The target is a predicted peroxiredoxin from Hyphomicrobiales.

Target sequence: MHFAISATYGPTDPTRAMLPFIFATSAVQSGDSVTLMLFADAVFTAIEGVGAKLVPVGPPNRYEEIAAHPNVTLMVCKPCVEARGLAASALDKRVKLAGMNEFHAAAKQPDSRVVNF

Starting binder sequence: AWILLLISWIIWINIKGVYRGFRKGLIELYKKYGKKIKKAIKKGKPNRKIIKINRKLNKKLRKLNKIKDRLIREVIKILTKP

Modelled complex:
């Protein structure tokens, strides 16, 4: 099964910012594949060195595990990054700059489910 | 047309400036409080102390976010007033 996960919360709300990564952990542990897309302020989580430093209240930090996982495609919204003045070189090298078309394609797969955070 | 392009360029630069300051504040807070949390764990501090440090970080993160949102609103308001 495939999960298309959207995320809108960034590092100023680290608990909510981590929830998409927690869901992705459960999904890959069950043998599923994941497309995780960071929109809006969530793109700040993908800045080099930031995601691993989030300190959620309750859940553990799963950023590094998910960003490195072969069954996970970690995407950041390119227009969102541009609007926020973030250079591609400032982002985690494992992320893919993508648009809504790429997220829509992932969500449209026959055995796909959408989860929005 | 020239005036509208100039206005759009000024808004764009000011918005990106706000986000640049936001990014710097974000990195600084996580660097500072990350060090404090690592030090507390290394010293074997109880979970209550670690939770207290995290609450201080979250309070400052919320304030940083509110300042960023306010500044974006002010830039748009000032530059789009007749």
């Amino acid at each position: 099964m495939h999960f298309a996960i959207s995320a809108t919360y960034g590092p100023t709300d680290p608990t909510r910012a981590m929830l998409p990564f927690i869901f992705a952990t459960s999904a890959v542990q069950s043998g599923d594949s994941v497309t995780l897309m960071l929109f809006a302020d969530a793109v700040f989580t993908a800045i080099e060195g930031v995601g691993a430093k989030l300190v959620p209240v309750g859940p553990p930090n799963r950023y590094e595990e998910i960003a490195a996982h072969p069954n996970v495609t970690l995407m950041v919204c390119k227009p969102c990054v541009e609007a926020r003045g973030l250079a591609a070189s400032a982002l985690d090298k494992r992320v893919k700059l993508a648009g809504m078309n790429e997220f829509h394609a992932a969500a449209k797969q026959p055995d796909s489910r959408v989860v929005n955070f | 047309a020239w005036i509208l392009l100039l206005i759009s360029w000024i808004i764009w630069i000011n918005i990106k400036g706000v986000y640049r300051g936001f990014r710097k504040g974000l990195i600084e807070l996580y660097k500072k409080y990350g060090k404090k949390i690592k030090k507390a764990i290394k010293k074997g501090k109880p979970n209550r102390k670690i939770i207290k440090i995290n609450r201080k970080l979250n309070k400052k993160l919320r304030k940083l976010n509110k300042i960023k949102d306010r500044l974006i609103r002010e830039v748009i308001k000032i530059l789009t007033k007749p």

All structures, and the effect of every sequence change, are predicted by computation rather than measured.

## Round 1

When I15V, N58Q and L61I are introduced into the starting design, predicted binding is greatly weakened. Binder L61, on helix 2, originally rests against target T12 and P14, while binder I15 and N58 only graze the target. The variant has no reliable pose. Isoleucine branches nearer the backbone than leucine and may fit poorly, but the three replacements cannot be separated. The starting design remains the working design.

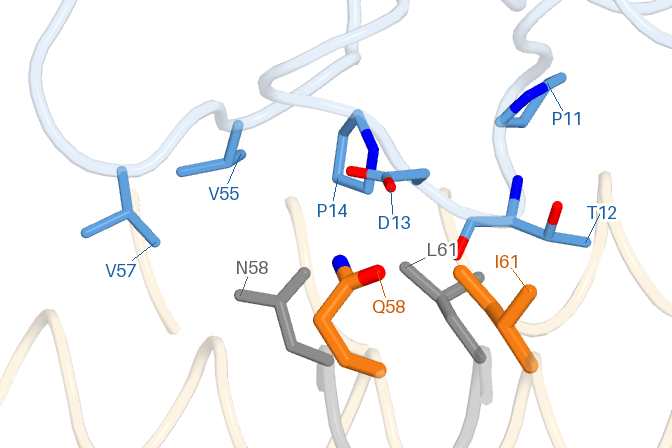
L61I and N58Q near target T12, P14 and V57, with old side chains in gray, new ones in orange and target residues in blue. Each close-up shows one of several predicted models, with close polar atoms joined by dashes; the text counts only contacts that most of the models share.

## Round 2

Adding L26I to the binder should make binding tighter. On helix 1, the leucine lies against target P11 and F44. Isoleucine keeps both and also reaches target T12, while binder R23 gains contact with target F44. The branched shape probably suits this largely nonpolar patch better. L26I is carried forward.

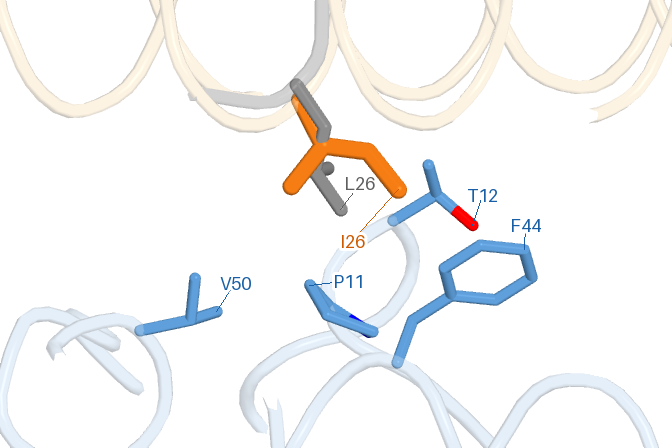
L26I with target P11, T12, F44 and V50.

## Round 3

For the binder carrying F22N, predicted association is strongly disfavored relative to the working design. The ring of binder F22, on helix 1, sits against target T12 and F44. With asparagine, the binder cannot be placed with confidence, plausibly because a small polar amide cannot cover the same nonpolar surface. F22 is retained.

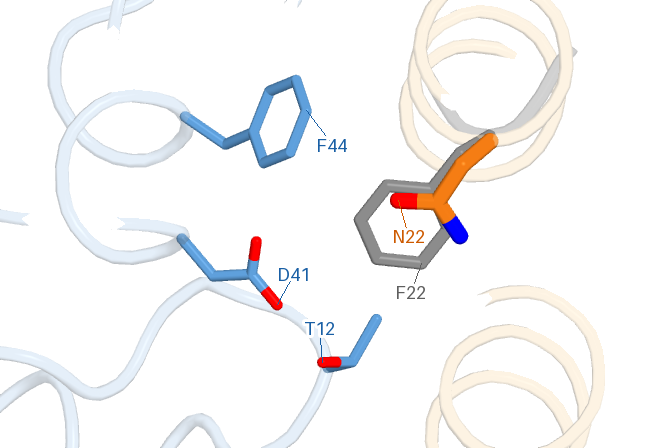
F22N with target T12, D41 and F44.

## Round 4

With W12N, I51R and K56E, predicted binding goes up. Binder W12, on helix 1, leans on target A83, whereas asparagine has no lasting contact. Binder positions 51 and 56, on helix 2, have none before or after. The contacts do not explain the gain, and no single replacement can be credited. All three enter the working design.

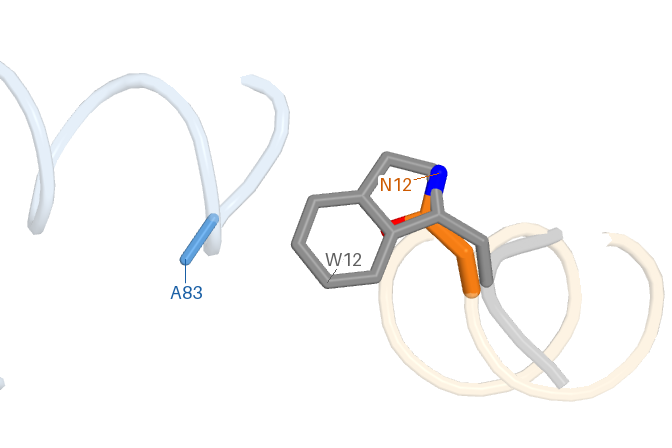
W12N with target A83.

## Round 5

When L61Q is introduced into the working design, modelled binding is severely weakened. Glutamine puts a polar amide where leucine meets target T12 and P14, and no dependable pose results. This isolated change suggests that the proline ring and threonine methyl group need a hydrophobic partner. The leucine stays.

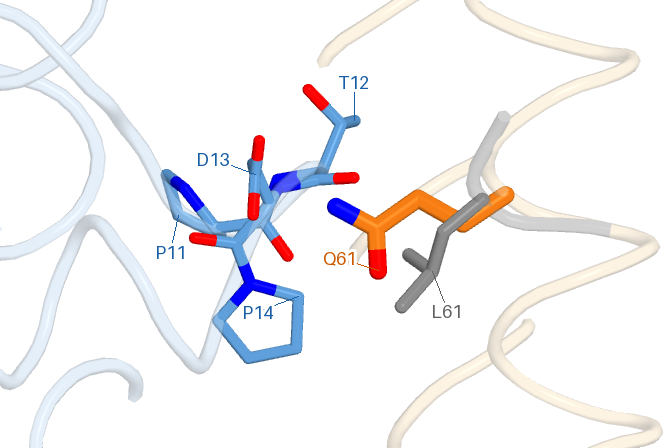
L61Q laid onto the earlier pose, with target P11, T12, D13 and P14.

## Round 6

Adding R62A and N65L is expected to make binding weaker. Binder position 62, on helix 2, only brushes target T12 as either arginine or alanine. Binder N65 forms a hydrogen bond to that threonine, and leucine keeps the contact but cannot form the bond. That loss is a reasonable explanation, although R62A may contribute. Neither is kept.

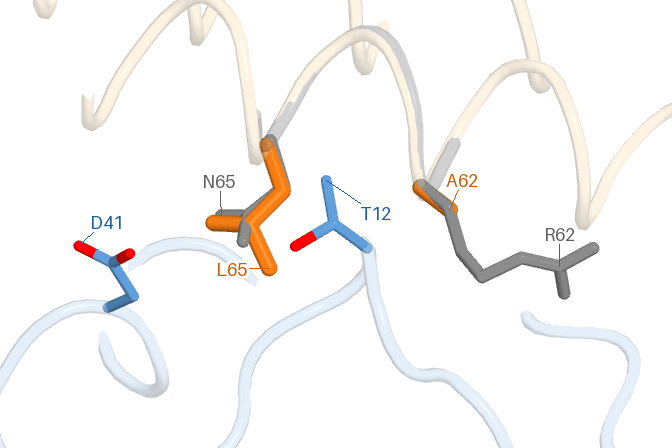
N65L and R62A with target T12 and D41.

## Round 7

For the binder carrying K16T, R23Q and N54G, computed association is about on par with the working design. Threonine only skims target A83, R84 and G85, where lysine lay against G85. Glutamine keeps target F44 and L86 but loses I47, and glycine retains little contact with target V55.

Elsewhere, binder I26 and Y30 gain target V50 and binder I27 gains target I47, while binder I37 and L61 lose target V55 and P14, respectively. These shifts may offset one another. The working design is unchanged.

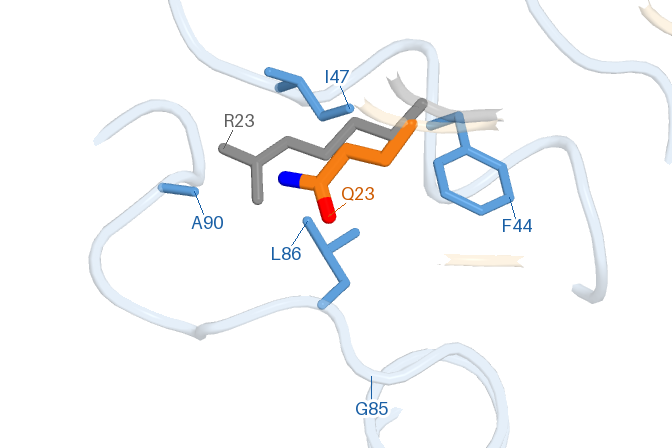
R23Q with target F44, I47 and L86.

## Round 8

With R23E, Y30F and N65L, predicted binding goes down sharply. In the working design, binder R23 lies along target F44, I47 and L86, binder Y30 hydrogen-bonds to the backbone of target P11, and binder N65 bonds to target T12. The variant has no trustworthy pose. Reversing a charge and removing the tyrosine hydroxyl and asparagine amide could each contribute. All three replacements are dropped.

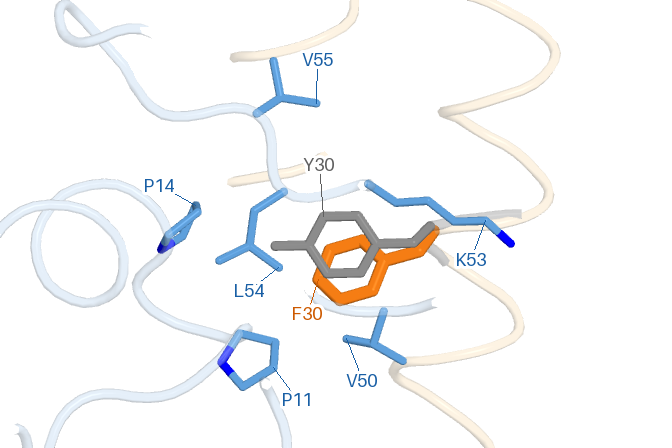
Y30F laid onto the earlier pose, with target P11, K53 and L54.

## Round 9

When F22L, I37E and N65E are introduced, binding is predicted to be much weaker. Binder L22 keeps target F44 but loses T12, and binder E37 gives up the isoleucine's contact with target V55. Binder E65 still hydrogen-bonds to target T12 but brings a negative charge close to target D41. Binder K16 also loses target G85. Reduced packing and charge repulsion are both plausible causes, and the set is discarded.

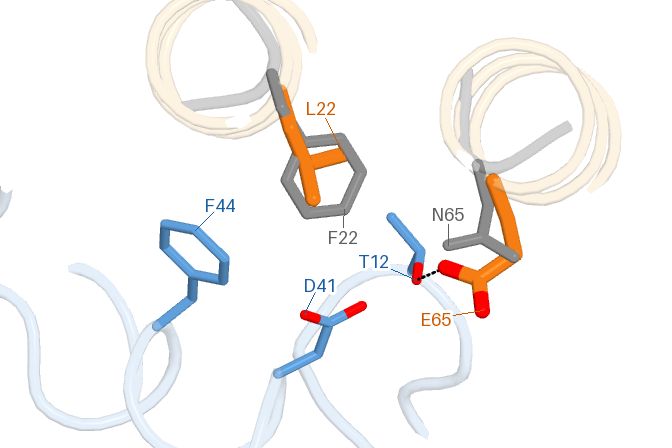
F22L and N65E with target T12, D41 and F44.

## Round 10

Adding K68H is expected to make binding far weaker. Binder K68, on helix 2, forms a salt bridge with target D41. Histidine, which is shorter and mostly uncharged at neutral pH, makes no persistent target contact. Losing the ion pair most likely accounts for the decline, and the lysine is retained.

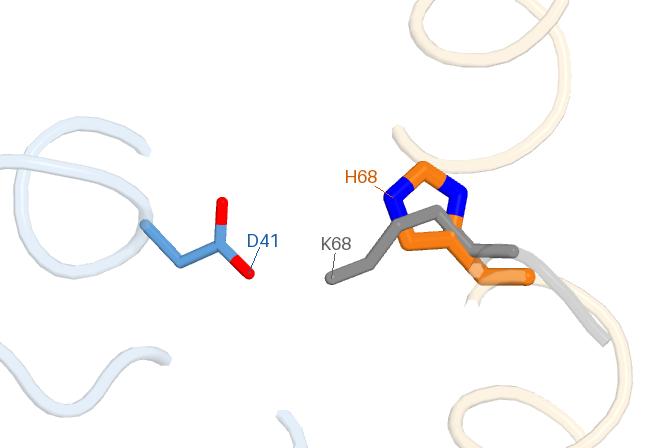
K68H with target D41.

## Round 11

For the binder carrying L57M, L61F and R62K, modelled association is strongly disfavored. Binder L57 and R62 have only glancing contacts with target V55 and T12, respectively, whereas binder L61 is seated on target T12 and P14. The variant cannot be positioned reliably. Phenylalanine may be too bulky for that site, though its effect is not isolated. None of the replacements is kept.

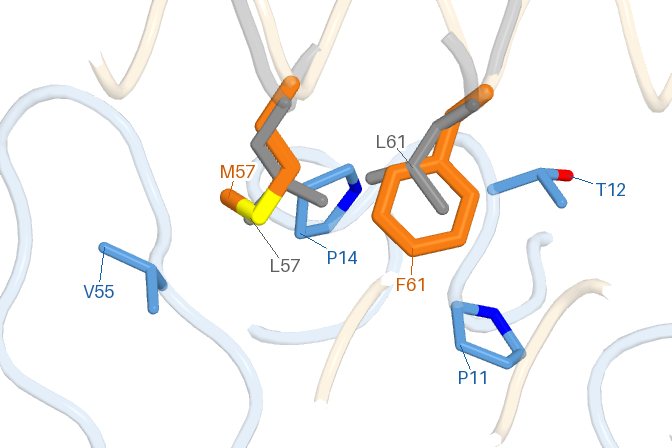
L61F and L57M with target P11, T12, P14 and V55.

## Round 12

With Y30K, computed binding falls steeply. Binder Y30, on helix 1, contacts target P11, K53 and L54 and hydrogen-bonds to the P11 backbone. The lysine variant yields no credible pose. Loss of the ring and its hydroxyl probably matters, and a positive charge near target K53 may add to the cost. The tyrosine stays.

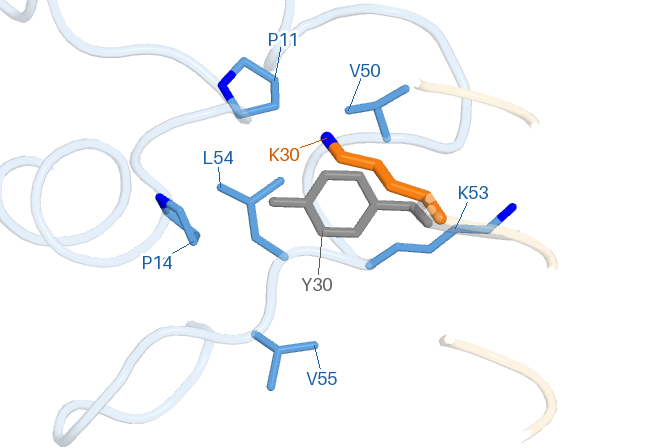
Y30K laid onto the earlier pose, with target P11, K53 and L54.

## Round 13

When I15M, I26M and L57Y are introduced, predicted binding is greatly weakened. The binder adopts a different pose. Its position 15, formerly at the edge of target A83, now sits on target P11 and T12, which binder I26 previously covered along with target F44. Binder M26 and Y57 have no stable target contact. The new arrangement appears to be a poorer fit, but its cause cannot be assigned to one replacement. The working design stands.

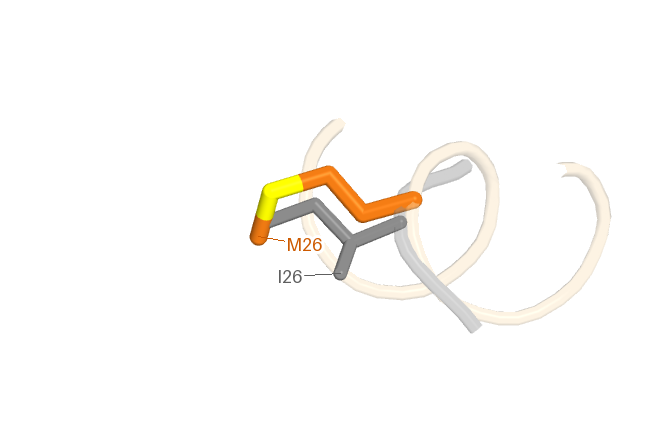
I26M with the old binder laid onto the new pose and no target residue close enough to be drawn.

## Round 14

Adding L71E and I72K is expected to make binding tighter. Neither of these positions on binder helix 2 contacts the target consistently, before or after. Elsewhere, binder Y19 gains a hydrogen bond to target R84. Exchanging hydrophobic side chains for charged, helix-compatible ones may subtly adjust the binder, but any such effect is indirect and cannot be divided between the two. Both are carried forward.

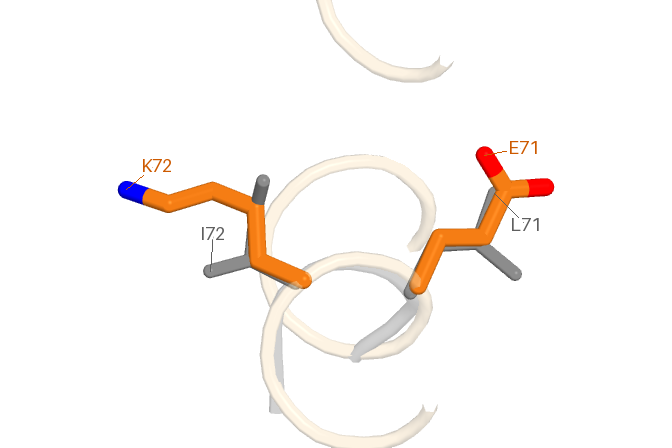
I72K and L71E, with no target residue close enough to be drawn.

## Round 15

For the binder carrying R23K and R62E, predicted association is heavily disfavored relative to the working design. Binder R23 spans target F44, I47 and L86, while binder R62 only grazes target T12. No well-defined pose emerges for the variant. Lysine keeps the charge but lacks arginine's flat guanidinium group, and glutamate reverses a charge at the rim of the interface. Either could be responsible, and both arginines are retained.

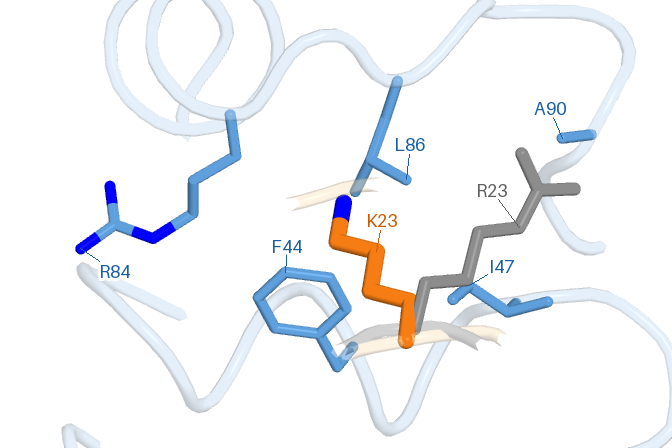
R23K laid onto the earlier pose, with target F44, I47 and L86.

## Round 16

With Y19S, modelled binding goes down by a wide margin. Binder Y19, on helix 1, lies against target F44 and R84 and hydrogen-bonds to the latter. With serine, the binder's placement becomes uncertain. Serine keeps a hydroxyl but is probably too short to reach either partner, so the replacement is dropped.

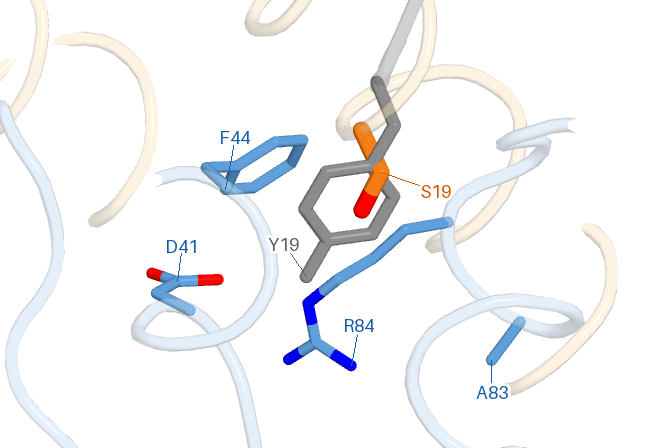
Y19S with target D41, F44, A83 and R84.

## Final design

The best design is the one from round 14, which carries W12N, L26I, I51R, K56E, L71E and I72K. It is predicted to bind far better than the starting design, and its interface is modelled with confidence.

Final binder sequence: AWILLLISWIININIKGVYRGFRKGIIELYKKYGKKIKKAIKKGKPNRKIRKINRELNKKLRKLNKIKDREKREVIKILTKP

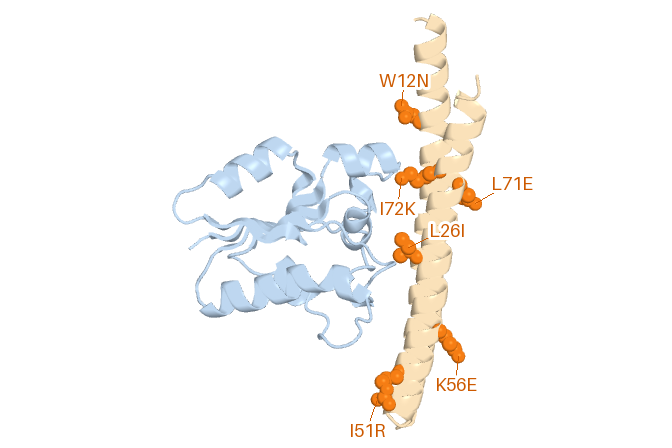
The final complex, with the target in pale blue, the binder in pale orange and side chains that differ from the start as orange spheres.

The predictions favor a binder that covers target P11, T12, P14 and F44 with aromatic and aliphatic side chains. On helix 1, this means Y19, F22, I26 and Y30, with the tyrosines also hydrogen-bonding to target R84 and the target P11 backbone. Binder R23 extends the contact to target I47 and L86, although glutamine is tolerated there alongside K16T and N54G.

On helix 2, the predictions favor leucine at 61 against target T12 and P14, and lysine at 68 opposite target D41. Asparagine appears preferable at 65, though it is only ever replaced in combination, and in the final model it contacts target T12 without the earlier hydrogen bond. Polar or charged residues at binder positions 12, 51, 56, 71 and 72 accompany predicted gains without steady target contacts of their own.

The clearest changes to avoid are exchanging the binder's interface rings for small polar or charged side chains, making position 61 polar, and removing the salt bridge at 68. Combined replacements also argue, less directly, against reshaping L61 or placing an acidic side chain near target D41.